Q: The target is Gp62: MVYRSRMNTPSQLSPFETLCLAVSLCDSQADFARRVGVSPQAASNWIKRDRRAPIEACPFVERAVDDPRVVCETLRPDYQGWVVLRQLMLRGDESLREQKELAG

The starting minibinder is: SELRRRLLRIFAENRGRFDALAGGDPDVEDVIDAFKYLYLLKEASGMDIDFELAFEMLSEQTGVPVDSVRSYWERFKELVKELLQ

Backbone model:
Amino acid sequence: MVYRSRMNTPSQLSPFETLCLAVSLCDSQADFARRVGVSPQAASNWIKRDRRAPIEACPFVERAVDDPRVVCETLRPDYQGWVVLRQLMLRGDESLREQKELAG
Amino acid sequence: SELRRRLLRIFAENRGRFDALAGGDPDVEDVIDAFKYLYLLKEASGMDIDFELAFEMLSEQTGVPVDSVRSYWERFKELVKELLQ
Repeated sequence: MVYRSRMNTPSQLSPFETLCLAVSLCDSQADFARRVGVSPQAASNWIKRDRRAPIEACPFVERAVDDPRVVCETLRPDYQGWVVLRQLMLRGDESLREQKELAG
Repeated sequence: SELRRRLLRIFAENRGRFDALAGGDPDVEDVIDAFKYLYLLKEASGMDIDFELAFEMLSEQTGVPVDSVRSYWERFKELVKELLQ
């Protein structure tokens, strides 16, 4: 890797570039919308109008493409709440696991 | 799921009403954005969310007092239920 420059800053995708990468990892924009669980119009608006994914959709985009470059924190690095949301998700998952283990 | 699709559409199509709930306070906007995802986790995914912990953590991160976070959650839920009708 070369020194920090705009042409050689790896993994420093903008929110728009990250969203476009997520779409490119799907078969089509329609396939992307289907995986995320939104209308084709919503996906089009994110790309053409907003140039970023909305906060509440980011976890579903992350799950839809399952790629380490496309995560909530790269889709919306401007949002400060990801640490909180990830901690709450981890606690919820552990509770569901414990309930299943006690039942089994 | 169908509820997840419907909620995501409601949040996208009614952004102005959710923004209005925050009254232009960017810290409250961050709290409301978290609420959108927490609501989806609880209602669409059935996840058991420790909401008192969530309110404390959001309060600590944003500076919004915890009693205000709790009050905004109730108002947020009322708006979502209205829009789901």

Where do they meet?

A: On a mostly helical surface. Binder helix 1 lies by target Val36 to Val38 and Glu56. Helix 2 covers target Ile55, Phe60, Tyr79 and Leu85, and helix 3 follows target Gln80 to Arg91. All structures and binding outcomes here are computed, not measured.

Q: What does Asp33Leu do to the binder?

A: Asp33, in helix 2, touches target Ile55 and Tyr79, near the like-charged Glu56. Predicted binding is far weaker, so the start remains the incumbent, or best so far. No reliable pose emerges to show why.

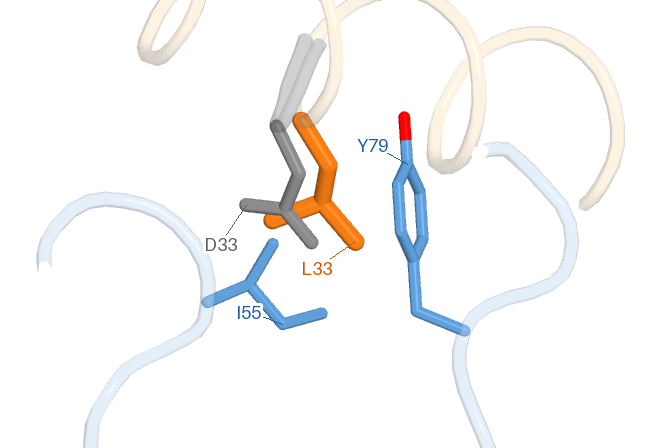
Asp33Leu by target Ile55 and Tyr79, with the old side chain gray, the new orange and target residues blue. Only one of the repeated predictions is pictured each time, with dashes for its possible hydrogen bonds; the discussion ignores those that don't recur across predictions.

Q: And Arg5Asn/Ala34Met?

A: Binder Arg5 touches target Gly37, while Ala34's backbone hydrogen-bonds to target Tyr79. Computed binding goes down. Asparagine bonds to target Val38's backbone and methionine reaches Gly81, but binder Leu38 loses target Leu85 and Leu88. That lost hydrophobic packing may outweigh the gains.

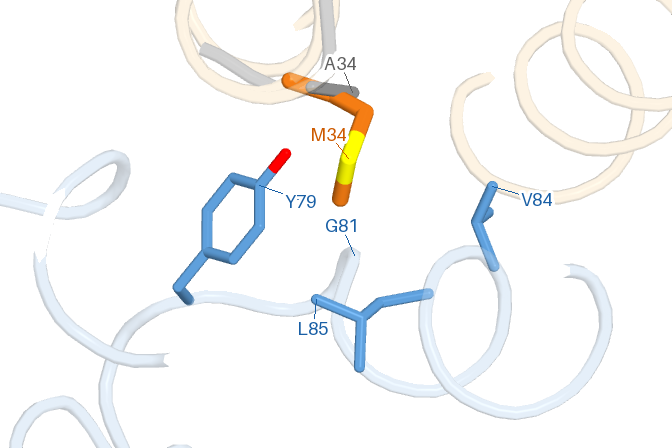
Ala34Met by target Tyr79, Gly81, Val84 and Leu85.

Q: What about Phe11Val/Asp50His?

A: Phe11, in helix 1, rests against target Glu56, and loop residue Asp50 grazes target Leu88. The pair underperforms badly in silico. Without a dependable pose, contacts cannot explain the drop, and neither substitution can be singled out.

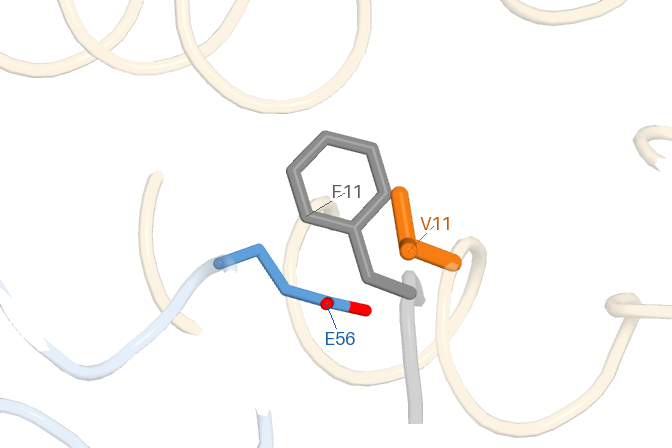
Phe11Val beside target Glu56.

Q: How does Gln61Asn/Lys81Glu fare?

A: Gln61, in helix 3, bonds to target Gln80's backbone and touches Val84; binder Lys81, in helix 4, has no steady partner. The variant outperforms in silico and becomes the incumbent. The shorter amide keeps that bond and the Val84 contact, while glutamate stays unengaged, leaving the gain unexplained.

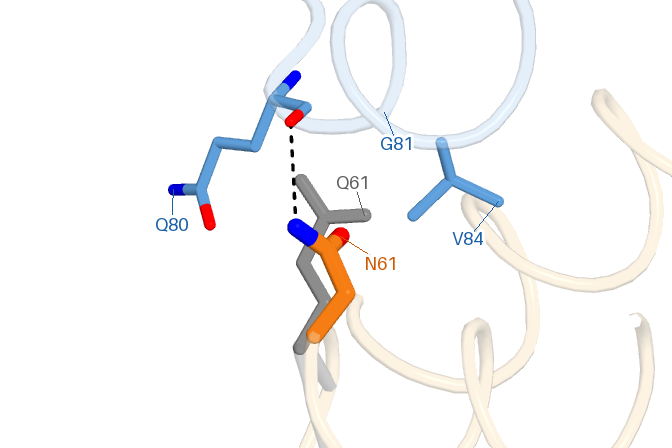
Gln61Asn near target Gln80, Gly81 and Val84.

Q: And Arg4Gln/Asn61Phe?

A: Arg4, in helix 1, bonds to target Val36's backbone and touches Phe60; Asn61 holds the bond to target Gln80. Predicted binding is stronger, and both substitutions carry forward. Glutamine keeps arginine's contacts and adds a hydrogen bond to target Arg63. Phenylalanine gives up the backbone bond and lies across target Gln80, Gly81 and Val84. Removing a positive charge near Arg63, adding aromatic packing, or both may help.

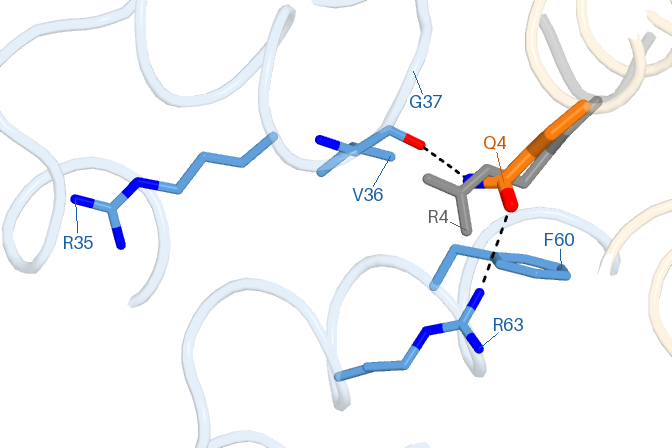
Arg4Gln among target Arg35, Val36, Gly37, Phe60 and Arg63.

Q: What happens with Ser45Val?

A: Ser45, ending helix 2, hydrogen-bonds to target Arg63. Computed binding is about level, so serine stays. Valine instead leans on target Phe60 and Arg63, apparently an even trade of a polar bond for packing.

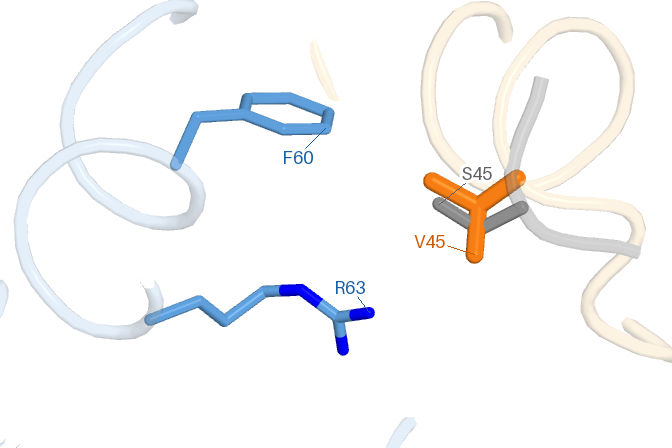
Ser45Val next to target Phe60 and Arg63.

Q: And with Asp30Met?

A: Asp30, in helix 2, meets target Tyr79 through packing and a backbone hydrogen bond. The substitution is predicted to destabilize the complex. Methionine keeps both and reaches target Gln80 and Gly81, but binder Tyr37 shifts from target Ile55, Glu56 and Tyr79 toward Phe60. The longer side chain may alter how the helix sits.

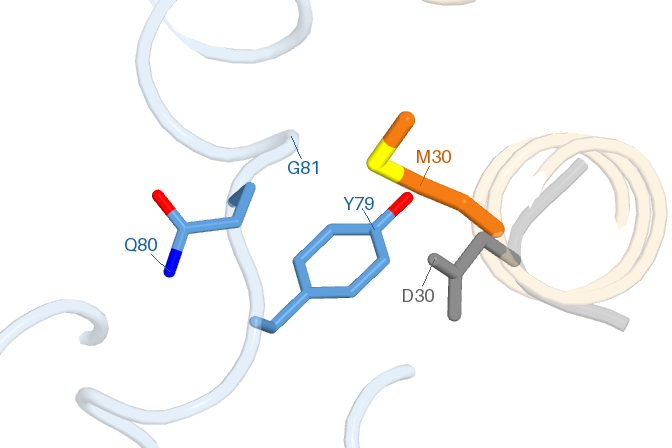
Asp30Met by target Tyr79, Gln80 and Gly81.

Q: How about Gln4Trp?

A: Binder Gln4 links target Val36, Phe60 and Arg63. Computed binding goes down sharply, with no trustworthy pose. Plausibly the bulky indole cannot reproduce the amide's hydrogen bonding.

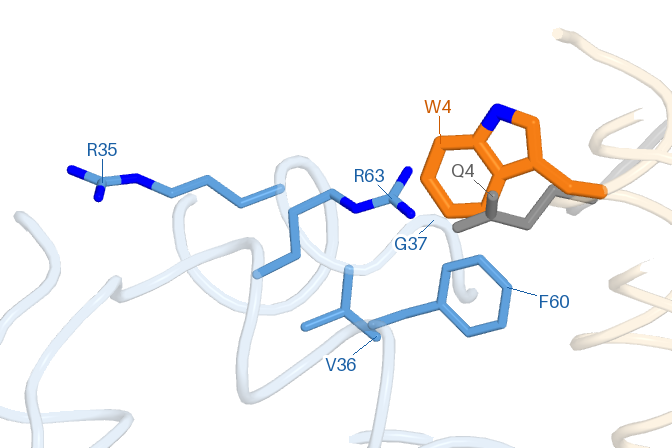
Gln4Trp among target Arg35, Val36, Gly37, Phe60 and Arg63.

Q: What does Leu53Glu do?

A: Leu53, in helix 3, lies against target Leu88 and Arg91. Predicted binding is much weaker. Glutamate forms a salt bridge with Arg91 but leaves Leu88, and binder Tyr37 again loses target Ile55, Glu56 and Tyr79. The bridge may not repay that shift and the cost of drawing a carboxylate out of water.

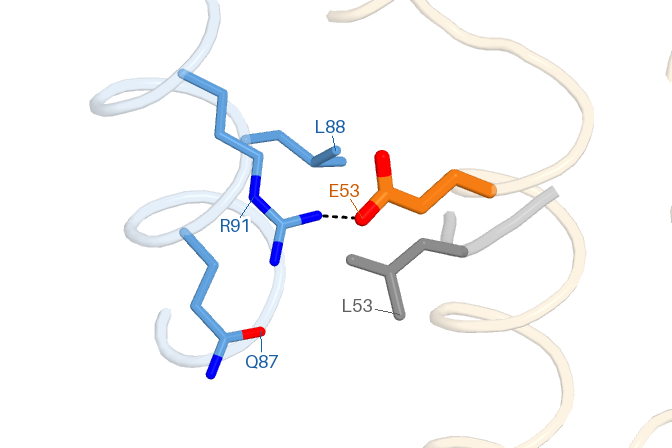
Leu53Glu near target Gln87, Leu88 and Arg91.

Q: And Arg5Leu/Phe61Ser?

A: Arg5 touches target Gly37, and Phe61 covers target Gln80, Gly81 and Val84. In silico, this variant underperforms by a wide margin. Leucine adds target Val38, serine only brushes Gln80 and Val84, and binder Tyr37 loses the same partners. Losing the ring's packing is a likely cause, though the pair does not isolate it.

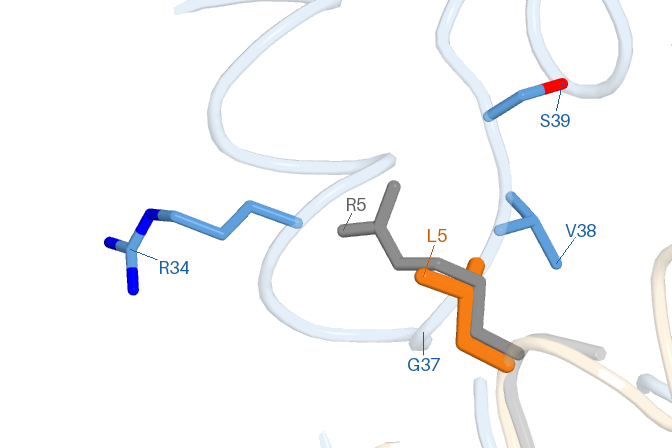
Arg5Leu by target Arg34, Gly37, Val38 and Ser39.

Q: What about Gln4Met/Leu41Gly?

A: Both binder residues touch target Phe60, and Gln4 also bonds to target Val36 and Arg63. The pair is predicted to destabilize the complex severely, and no pose is reliable. Methionine lacks the amide, while glycine removes packing and may loosen helix 2; either could be responsible.

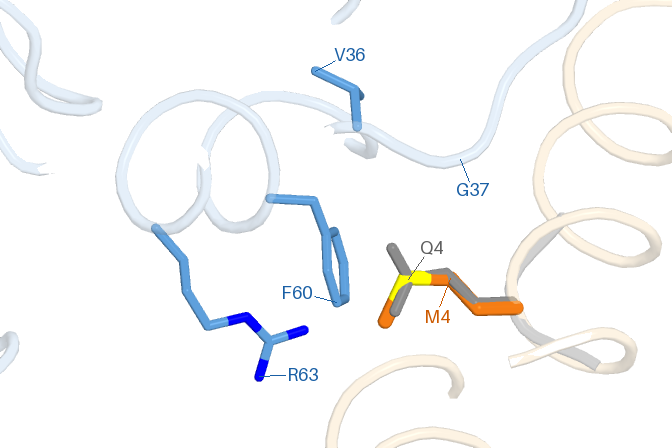
Gln4Met, laid onto the incumbent's pose, with target Val36, Gly37, Phe60 and Arg63.

Q: How does Gly46Ser/Phe61Trp compare?

A: Gly46, in a binder loop, has no lasting target contact; Phe61 spans target Gln80, Gly81 and Val84. Computed binding goes down steeply. Serine stays unengaged and tryptophan extends to target Tyr79, while binder Tyr37 loses that residue, Ile55 and Glu56. The larger ring may crowd the site, or the loop may need glycine's flexibility.

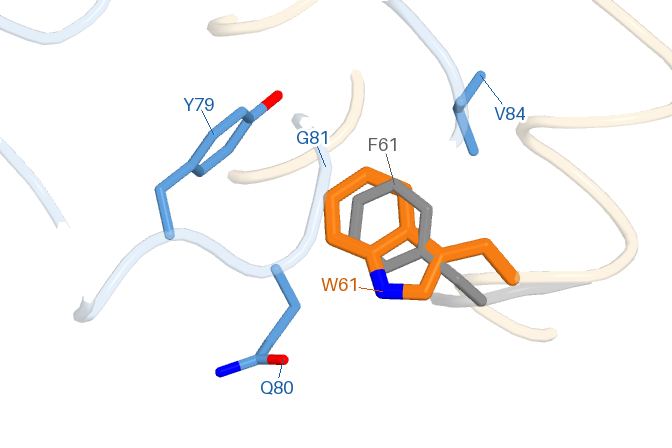
Phe61Trp beside target Tyr79, Gln80, Gly81 and Val84.

Q: And Tyr37Val?

A: Tyr37, in helix 2, touches target Ile55, Glu56, Pro59, Tyr79, Trp82 and Leu85, and bonds to Gly81's backbone. Computed binding goes up, making this the incumbent. Valine retains only Ile55, Glu56, Trp82 and Leu85, but binder Ala34 and Leu38 now reach target Leu85, and binder Leu41 reaches target Met89. A smaller side chain probably lets the helix settle closer, outweighing a lost salt bridge from binder Asp50 to target Arg91.

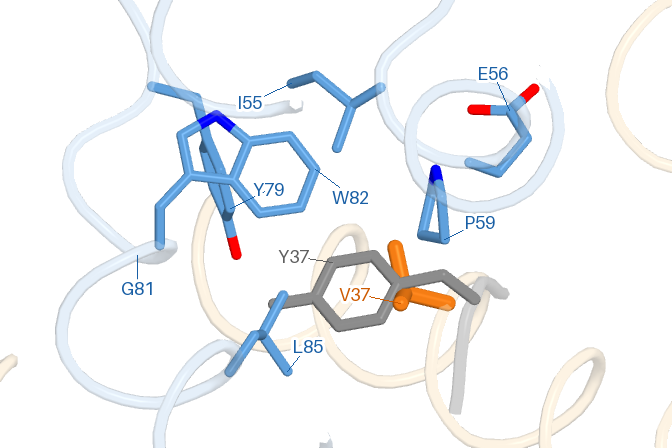
Tyr37Val among target Ile55, Glu56, Pro59, Tyr79, Gly81, Trp82 and Leu85.

Q: What happens with Asp33Ile/Leu58Tyr?

A: Asp33 touches target Ile55 and Tyr79; Leu58, in helix 3, touches target Val84. Predicted binding is weaker. Isoleucine keeps aspartate's partners, and tyrosine adds target Leu85 and a bond to Gly81's backbone. However, binder Ala34 loses its hold on target Tyr79 and Leu85, suggesting that added bulk displaces helix 2.

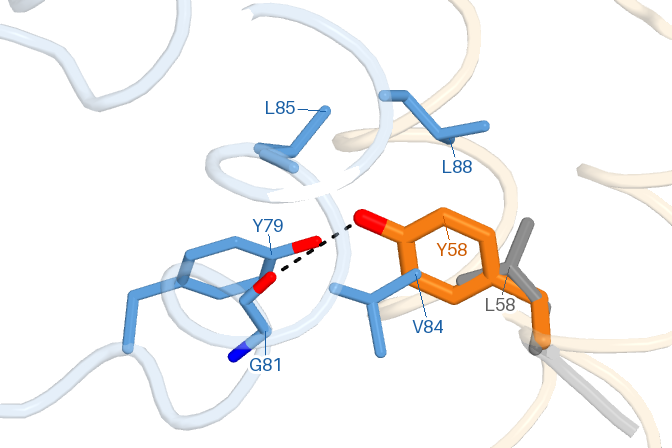
Leu58Tyr near target Tyr79, Gly81, Val84, Leu85 and Leu88.

Q: And the charge reversal Arg5Glu?

A: Arg5 now touches target Gly37 and Val38. Predicted binding is essentially unchanged, and arginine stays. Glutamate meets target Val38 and bonds to Ser39's backbone, while binder Leu8 loses Val38, so the changes may cancel.

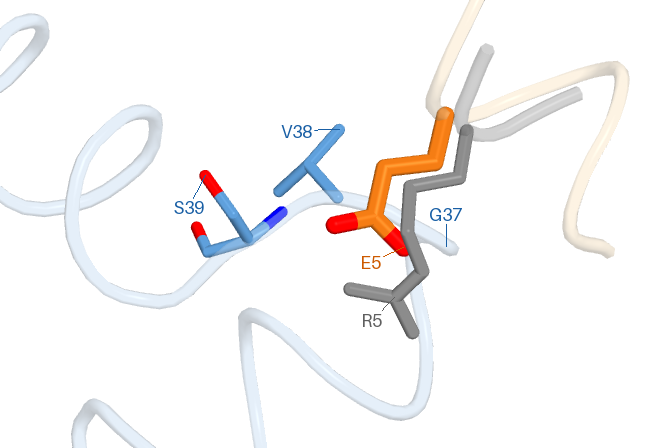
Arg5Glu by target Gly37, Val38 and Ser39.

Q: How about Leu8Ile/Leu53Lys?

A: Leu8, in helix 1, contacts target Val38, Glu56 and Ala57; Leu53 contacts target Leu88 and Arg91. The variant roughly ties in silico, so the incumbent stands. Isoleucine keeps only Val38, and lysine merely skims Arg91. The contacts do not explain this tolerance.

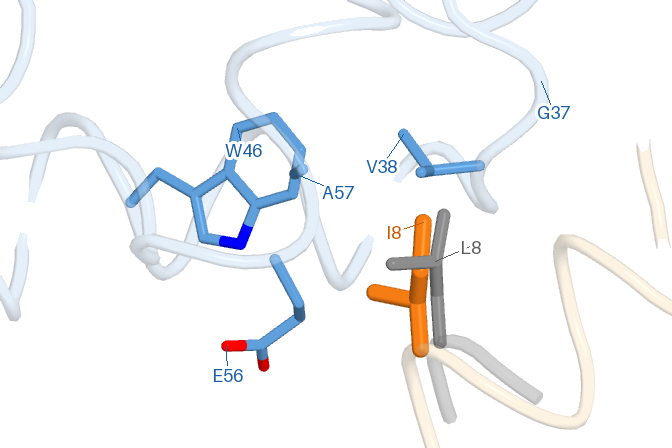
Leu8Ile among target Gly37, Val38, Trp46, Glu56 and Ala57.

Q: Which design ranks best overall?

A: The one carrying Arg4Gln/Tyr37Val/Gln61Phe/Lys81Glu, with far stronger predicted binding than the start and a confidently modelled interface: SELQRRLLRIFAENRGRFDALAGGDPDVEDVIDAFKVLYLLKEASGMDIDFELAFEMLSEFTGVPVDSVRSYWERFKELVEELLQ

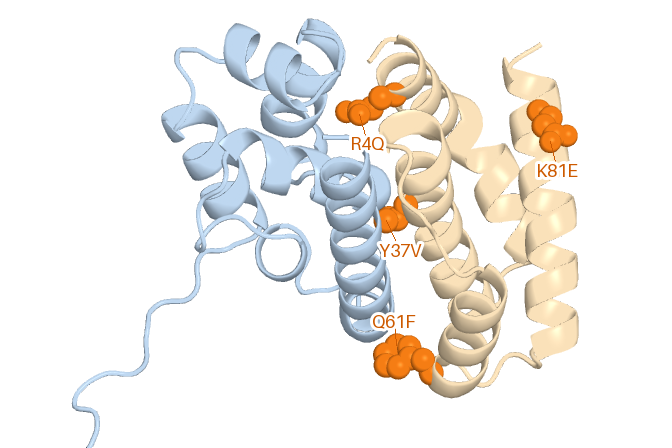
The whole complex, target pale blue and binder pale orange, with side chains that differ from the start as orange spheres.

Q: What does this target want from a binder?

A: The predictions favor a compact hydrophobic face on helix 2, with valine rather than tyrosine at 37, against target Ile55, Trp82 and Leu85. Binder Ala34, Leu38, Leu40 and Leu41 extend that face over target Leu85, Leu88, Phe60 and Met89. On helix 3, Met57, Leu58 and Phe61 cover target Val84, and the variants with serine or tryptophan at 61 fare much worse, though each carries another substitution.

Among polar residues, they favor glutamine at 4, near target Val36 and Arg63, and aspartates at 30 and 33, beside target Tyr79. Binder Arg15 pairs with target Glu56, which binder Phe11 also touches. Positions 5, 8 and 45 tolerate some change.

They disfavor tryptophan at 4, methionine at 30, leucine at 33 and glutamate at 53, although lysine there appears tolerated. Above all, they argue against adding a local contact at the expense of helix 2's packing.